The surface this antibody covers on its target, a DUF7352 domain-containing protein from Pseudomonadota, is a patch of β-strands and adjoining loops. It offers nonpolar side chains to lean against and exposed backbone groups for hydrogen bonding.

The target sequence: MRIWKFPLVVTDRQSVLMPAGANLLDVQMQGDECCLWALCDEKAPLSTRHLAMYGTGNPMPDNPGKYVATFQMRGGSLVFHAFESPDLTYTGH

The starting antibody Fv: VH: EVQLVESGGGLVQPGGSLRLSCAASEFNFGKSLMSWVRQAPGKGLEWVSVIWNAIYIYYADSVKGRFTISRDSSKNTLYLQMNSLRAEDTAVYYCARMDIETQKTYWGQGTLVTVSS VL: DIQMTQPPSPLFASVGDRVTITCRASQSIFHHLAWYQQKPGKAPKLLIYKALLLDSGVPSRFSGSGSETEFTLTISSLQPDDFATYYCQQAADIRQTFGQGTKVEIK

Here is the predicted structure of the unmutated complex.
Amino acid sequence: MRIWKFPLVVTDRQSVLMPAGANLLDVQMQGDECCLWALCDEKAPLSTRHLAMYGTGNPMPDNPGKYVATFQMRGGSLVFHAFESPDLTYTGH
Amino acid sequence: EVQLVESGGGLVQPGGSLRLSCAASEFNFGKSLMSWVRQAPGKGLEWVSVIWNAIYIYYADSVKGRFTISRDSSKNTLYLQMNSLRAEDTAVYYCARMDIETQKTYWGQGTLVTVSS
Amino acid sequence: DIQMTQPPSPLFASVGDRVTITCRASQSIFHHLAWYQQKPGKAPKLLIYKALLLDSGVPSRFSGSGSETEFTLTISSLQPDDFATYYCQQAADIRQTFGQGTKVEIK
């Protein structure tokens, strides 16, 4: 098990390829780069995780998924909240 | 900075065999998705084979059953054993590494395989 | 396998032109797309990863956009060094397939 860092795009939804069963720890800006830290099993197969980012005050869905982190940009003038989205396999999308 | 160096290319007759090597300086295979990608003369890039750790190995249909990808962690080396070679396998073969942490892919400079009578 | 489609080559352009290269995936790949530049006799060079992010040292005239199935590489003002072949590659599946490439040639 090791903690790995995954670059993110600041966008509404995205997917990240990582070892299966990884524990998502935090999302923060490191300089100008948005990063996700996760505790990973190096021997697990690769799988895709789905993240959503919401700005403070924006409408939230009824089931936003599991909270991961809150992070700030531009000296705190932009604040986002990252969630791991619910499984979308039933939609195929 | 990690560098990938391919070797083992050359001229071989149809039905012959070659073993390609990809040597890497100081990187962690445990967080790398390693691939072989080929490019026939004047053609585009074609994915050939991929390995994620010792368990998860895949091949393009065009090479399945003839090519074997492997790695030796003690030597930081990726291999491609190519058997039953055909003229259509003539290409530059690239070693590629995707670092799972950064999700960026790095390439070697390639090694030429020519399959001709 | 996920099929990646790029427009037919070549694409003719002049220095200073805004150049747009498209790539379509046969199914959603979210943002798992890379763009590469390749010149004759050289290995591919990473330009854009995760559809939107510029690799270190890549000129800011390059940009990526799109998600799901439709993606675009844009060169805002073509420079002489930018005449090359451009490939998209999906990374949503471990079997990371390529588009057929789009060659940008001088008009």

Numbering runs sequentially along each chain. Antibody residues are labeled heavy-chain or light-chain, and unlabeled residues belong to the target. All structures here are modeled, so read every effect on binding as a prediction. Each mutant is built on the best design so far, called the working design, and its mutations carry forward only if it improves on it.

First comes the binder carrying heavy-chain W52M and light-chain F30Y, which is predicted to fall far short of the working design. Originally the tryptophan lies against W4, P45 and L46 and hydrogen-bonds to the A44 backbone, while the phenylalanine covers S15 and H50. The mutant cannot be placed reliably on the target, so the cause stays open.

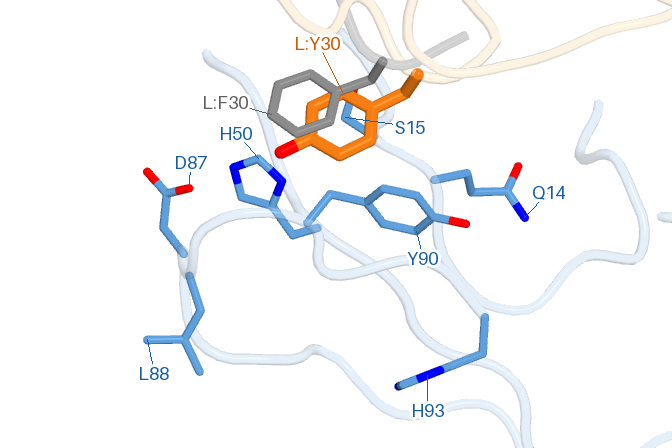
Light-chain F30Y, with the old side chain in gray, the new one in orange, and target residues including Q14, S15 and H50 in blue. Throughout, dashed lines are the polar contacts of just the one model drawn; the text counts only contacts that most of the models share.

With heavy-chain Y56L and M98I, the modeled complex weakens sharply. The tyrosine rests on P45, a favorable pairing of aromatic ring and proline, and the methionine only grazes L17. Losing that pairing may matter, but there is no dependable binding geometry to check.

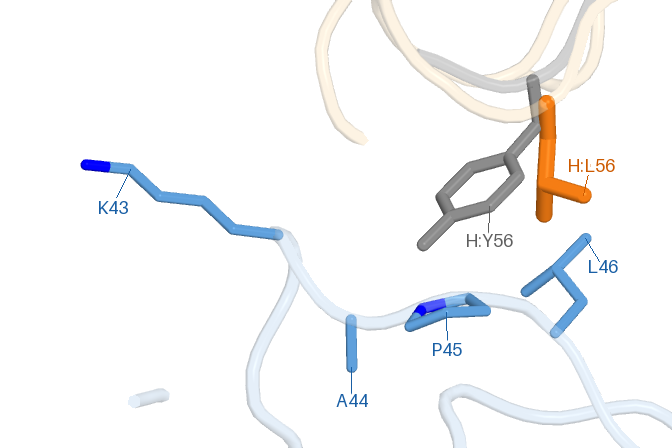
Heavy-chain Y56L beside target K43, A44, P45 and L46.

If light-chain F30I and H31N go in, predicted binding roughly matches the working design. Isoleucine keeps the phenylalanine's contact with H50 and trades S15 for R13 and Q14. Asparagine touches Q14 and bonds to the S15 backbone, where histidine bonds to that of R13. It looks like an even exchange.

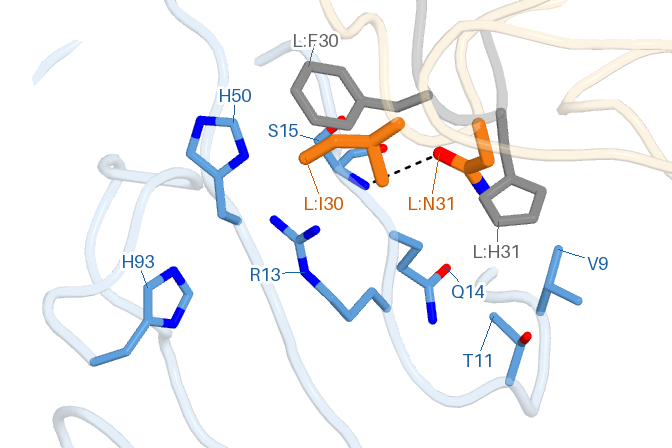
Light-chain F30I and H31N near target R13, Q14, S15 and H50.

Following light-chain F30G and K50E, computed binding is reduced. Glycine gives up the ring covering S15 and H50, and glutamate loses the lysine's hydrogen bond to the P7 backbone, only brushing V9 and S15. A new contact between heavy-chain I100 and F6 apparently cannot compensate.

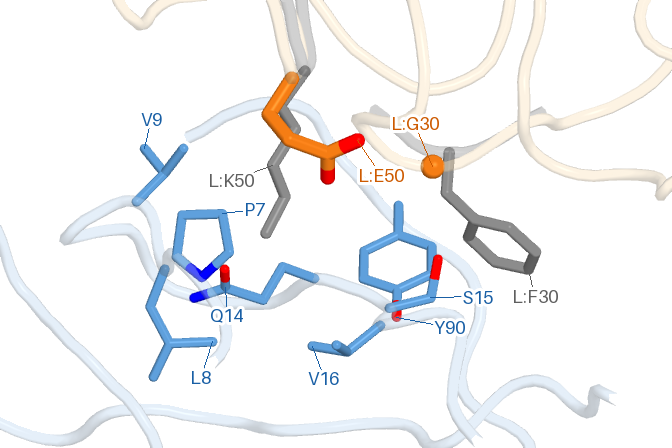
Light-chain F30G and K50E with target P7, V9 and S15.

The light-chain F30T and D93E mutant is expected to bind more tightly than the working design. Threonine leaves H50, sits against Q14 and S15, and hydrogen-bonds to both the backbone and side chain of S15, so a small hydroxyl-bearing residue seems to suit this polar spot. Glutamate just reaches L17, where aspartate has no lasting contact. Nearby, light-chain H31 gains V9 and light-chain Y49 gains P7, though light-chain K50 loses its bond to P7. Both mutations carry forward.

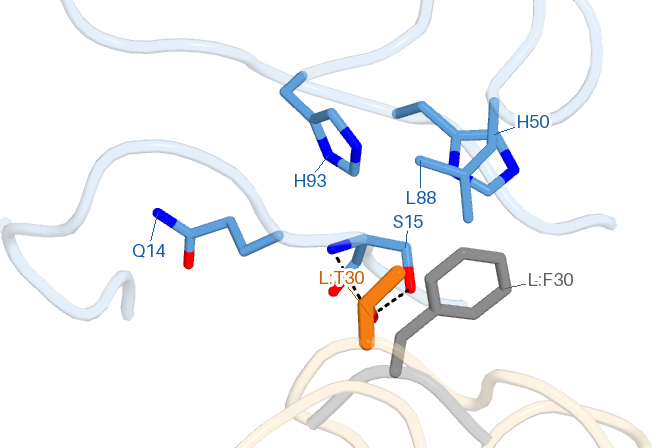
Light-chain F30T beside target Q14, S15 and H50.

Next is the binder carrying heavy-chain K31L and N53L, which underperforms the working design in predicted binding. The first leucine keeps the lysine's contact with W4 and adds E42. The second touches K43 but cannot replace asparagine's hydrogen bonds to the backbone of E42, K43 and A44, a plausible cost.

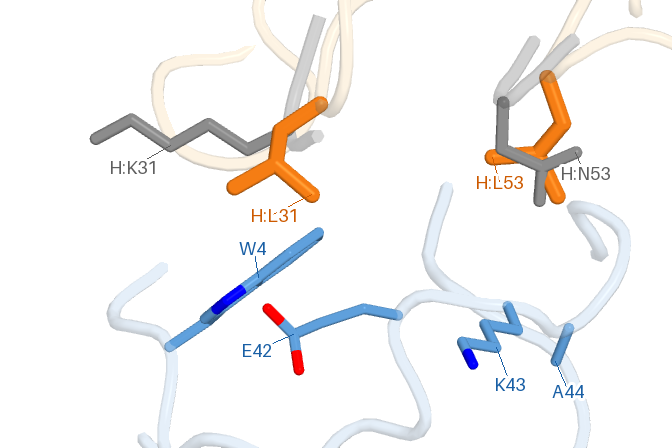
Heavy-chain N53L and K31L with target W4, E42, K43 and A44.

Owing to heavy-chain G30Q and L33F, the modeled complex becomes much weaker. The glycine skims W4 and E42, and the leucine rests on L46. Both replacements are larger and may crowd the interface, although the mutant yields no trustworthy arrangement to confirm this.

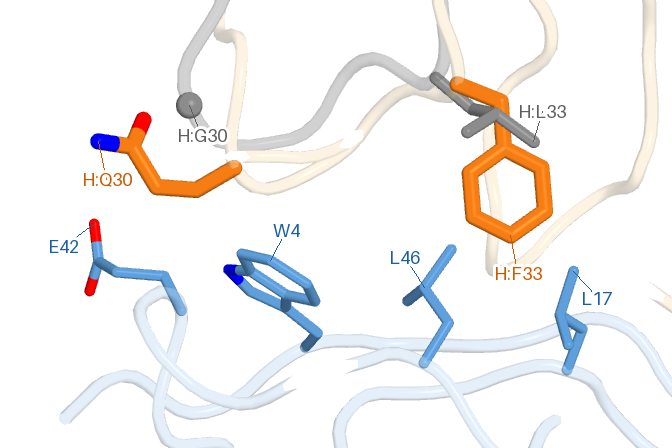
Heavy-chain G30Q and L33F laid onto the earlier design's pose, near target W4, E42 and L46.

If heavy-chain K31I and light-chain A92G are made, the working design remains by far the better predicted binder. Isoleucine still touches W4, and glycine keeps alanine's backbone hydrogen bond to T48, so the local contacts do not explain the drop. Elsewhere, heavy-chain E101 loses its bond to the K5 backbone.

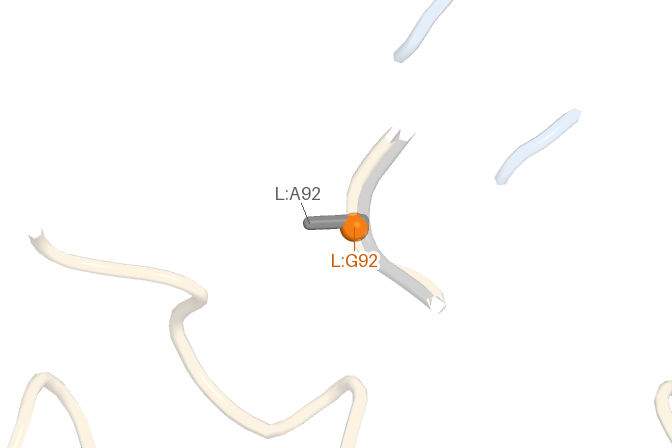
Light-chain A92G, with no target residue close enough to draw.

After heavy-chain W52A and light-chain I29Q, predicted binding is essentially unaltered. Alanine gives up the tryptophan's packing on W4, P45 and L46 and its bond to A44, while glutamine loses a faint touch on S15. Some neighboring contacts also go, but heavy-chain I55 and Y56 engage K43 and light-chain T30 reaches R13, which may offset the losses. Even a large contact residue can prove replaceable.

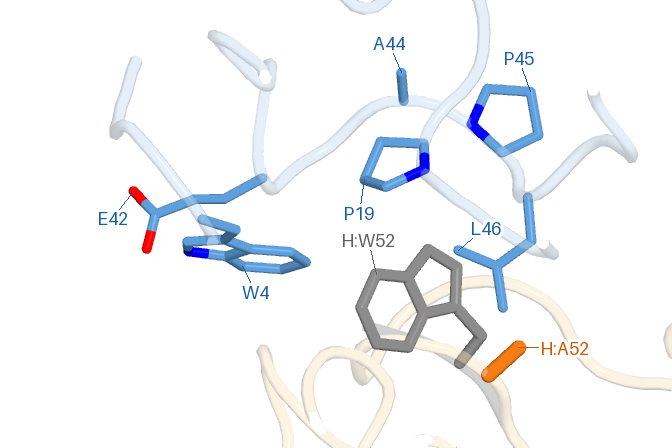
Heavy-chain W52A near target W4, A44, P45 and L46.

The heavy-chain Y56F and light-chain K50Y mutant is expected to bind far less tightly than the working design. One mutation strips the hydroxyl from the ring on P45. The other puts a bulky ring in place of a flexible lysine that now touches P7 and bonds to the S15 backbone. With no reliable placement, their effects cannot be separated.

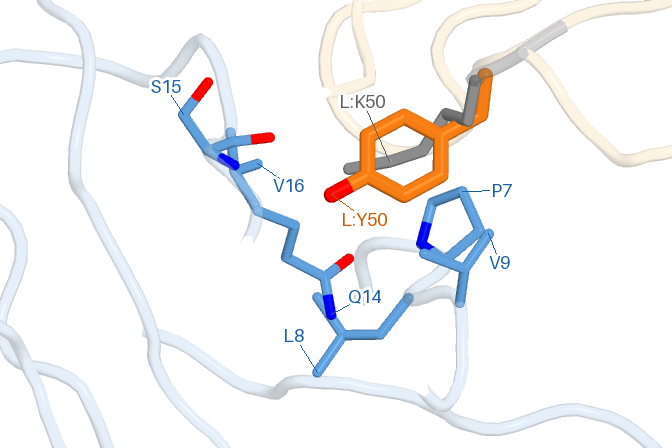
Light-chain K50Y laid onto the earlier design's pose, near target P7, L8, V9 and S15.

The binder carrying heavy-chain Q103F and light-chain Y49I is predicted to underperform the working design. Phenylalanine keeps P7 and adds V16 but forfeits glutamine's bond to the L17 backbone, and isoleucine loses the framework tyrosine's contact with P7. The bond from heavy-chain E101 to K5 also disappears. Gains elsewhere, including a salt bridge from light-chain E68 to R13, seem insufficient.

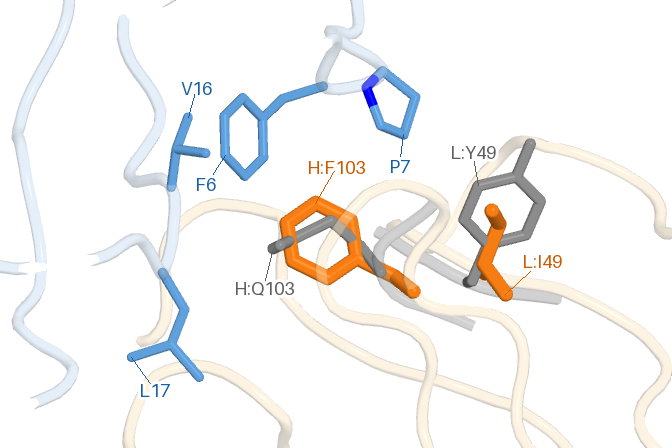
Heavy-chain Q103F and light-chain Y49I with target F6, P7, V16 and L17.

With heavy-chain I100V and light-chain H31N, the modeled complex holds about as well as before. Valine, a carbon shorter than isoleucine, still reaches the nonpolar W4 and L46. Asparagine exchanges histidine's contacts with V9, T11 and the R13 backbone for Q14 and the S15 backbone. Neither mutation is adopted here.

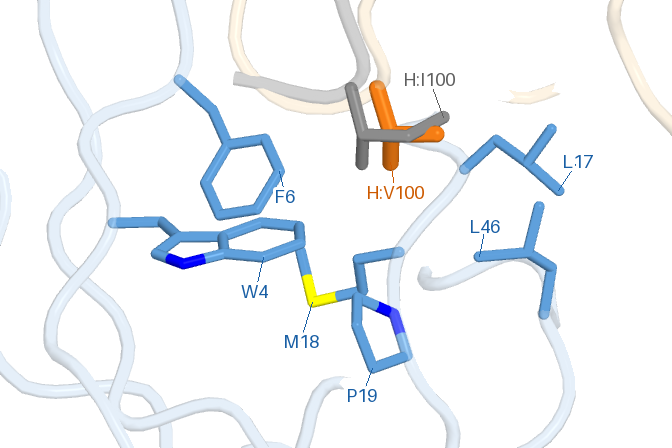
Heavy-chain I100V among target W4, F6, L17 and L46.

If heavy-chain Y56T and E101A go in, the working design keeps a wide lead in predicted binding. Threonine hardly reaches the tyrosine's partner, P45. Alanine touches F6 but loses glutamate's packing on W4 and its bond to the K5 backbone. Neighboring heavy-chain residues also lose contacts with W4, P7 and L46, suggesting a broader loosening.

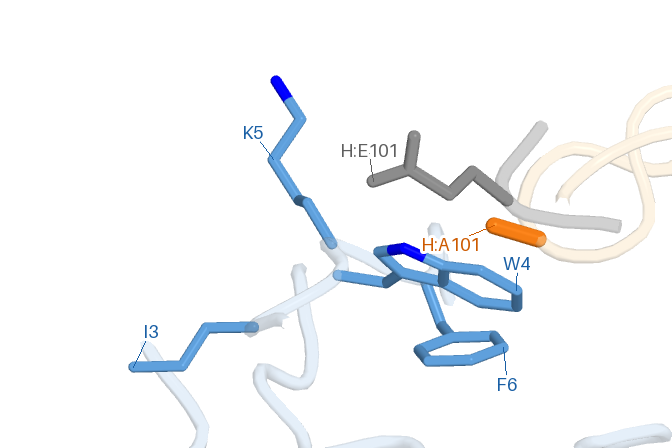
Heavy-chain E101A beside target I3, W4, K5 and F6.

Following heavy-chain I100V and light-chain A92Y, computed binding is enhanced. Valine again preserves the contacts with W4 and L46. Tyrosine retains alanine's backbone bond to T48, spreads over S15, T48 and H50, and hydrogen-bonds to H50. A broad ring with a polar tip plausibly suits that strand surface, though it is not tested alone. Both mutations join the working design.

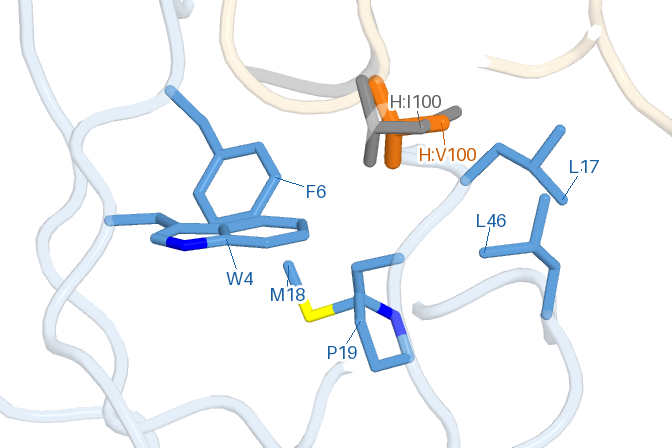
Heavy-chain I100V with target W4, F6, P19 and L46.

The light-chain H32T and R95E mutant is expected to bind more tightly than the working design. Threonine keeps S15 but gives up histidine's contact with V16 and its bond to the L17 backbone, and neither the arginine nor the glutamate steadily touches the target. Light-chain K50 gains L8, while light-chain Y92 loses its bond to H50. These contacts do not explain the gain, but the pair carries forward.

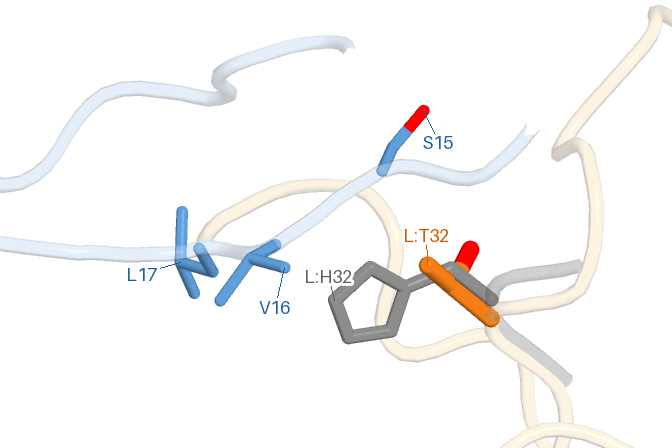
Light-chain H32T beside target S15, V16 and L17.

Now take the binder carrying heavy-chain W52F and E101R, which is predicted to trail the working design badly. Phenylalanine keeps L46 but loses the tryptophan's hold on E42, A44 and P45. Arginine stays on W4 without bonding to the K5 backbone, perhaps because it donates hydrogen bonds where glutamate accepts them.

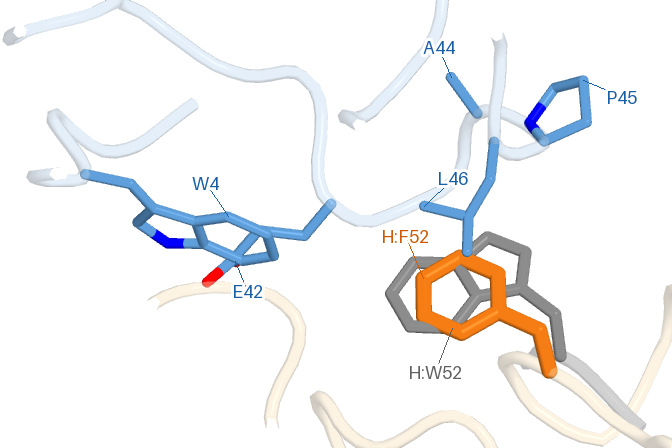
Heavy-chain W52F near target E42, A44, P45 and L46.

Owing to heavy-chain K31Y and E101W, the modeled complex weakens. Tyrosine meets W4 just as lysine does. Tryptophan, despite its size, only skims K5, F6 and P7, reproducing neither glutamate's packing nor its backbone bond. Bulk appears a poor substitute for a well-placed polar group.

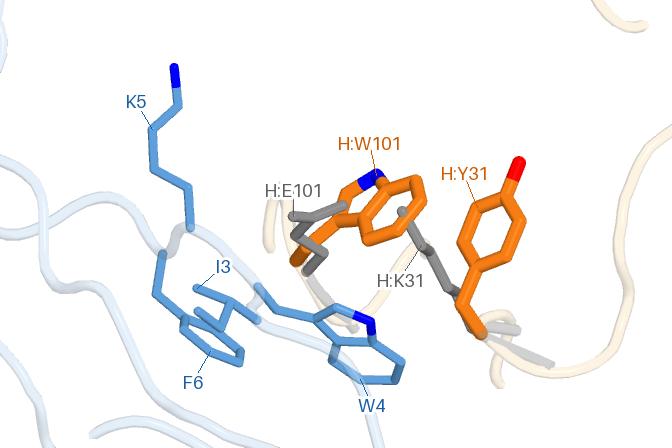
Heavy-chain E101W and K31Y with target I3, W4, K5 and F6.

If heavy-chain E101D and light-chain K50V are made, the working design remains the better predicted binder. Aspartate keeps the charge and the W4 contact but loses K5, suggesting that reach matters. Valine merely brushes P7 and V9, where lysine lies along P7 and L8 and bonds to the S15 backbone. Heavy-chain Q103 also loses its bond to L17.

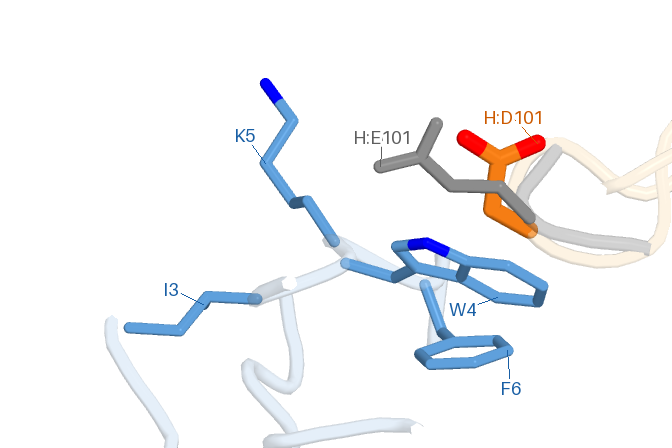
Heavy-chain E101D beside target I3, W4, K5 and F6.

The best design overall combines heavy-chain I100V with light-chain F30T, H32T, A92Y, D93E and R95E. It is predicted to bind far better than the starting antibody, and its interface is modeled with confidence.

Its sequence: VH: EVQLVESGGGLVQPGGSLRLSCAASEFNFGKSLMSWVRQAPGKGLEWVSVIWNAIYIYYADSVKGRFTISRDSSKNTLYLQMNSLRAEDTAVYYCARMDVETQKTYWGQGTLVTVSS VL: DIQMTQPPSPLFASVGDRVTITCRASQSITHTLAWYQQKPGKAPKLLIYKALLLDSGVPSRFSGSGSETEFTLTISSLQPDDFATYYCQQAYEIEQTFGQGTKVEIK

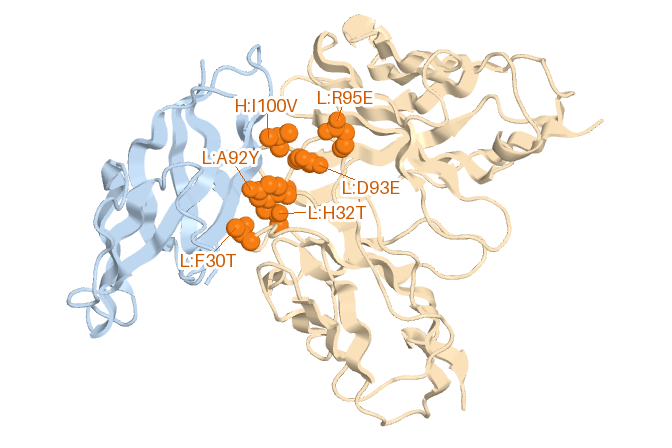
The whole final complex, with the target in pale blue, the binder in pale orange, and side chains that differ from the start as orange spheres.

The predictions favor a binder that hydrogen-bonds to this target's exposed backbone while covering the nonpolar side chains beside it. The clearest pattern involves heavy-chain E101: every mutant seen to lose its bond to the K5 backbone fares worse, even when the glutamate itself is unchanged. Amide side chains at heavy-chain N53 and Q103 appear to suit the backbone of the E42 to A44 loop and of L17. For packing, the models favor heavy-chain Y56 on P45, heavy-chain K31 on W4, heavy-chain L33 on L46, and valine or isoleucine at heavy-chain position 100 against W4 and L46.

Around S15, they favor small polar threonines at light-chain positions 30 and 32, the long, flexible light-chain K50, and light-chain Y92 extending over T48 and H50. Light-chain E93 and E95 arrive with improvements but have no clear role in contact.

Because the mutations all come in pairs, these individual preferences remain inferences. The predictions argue against replacing heavy-chain K31, Y56 or E101 or light-chain K50, against enlarging heavy-chain G30 and L33 together, and against trading the backbone-binding amides for purely hydrophobic side chains.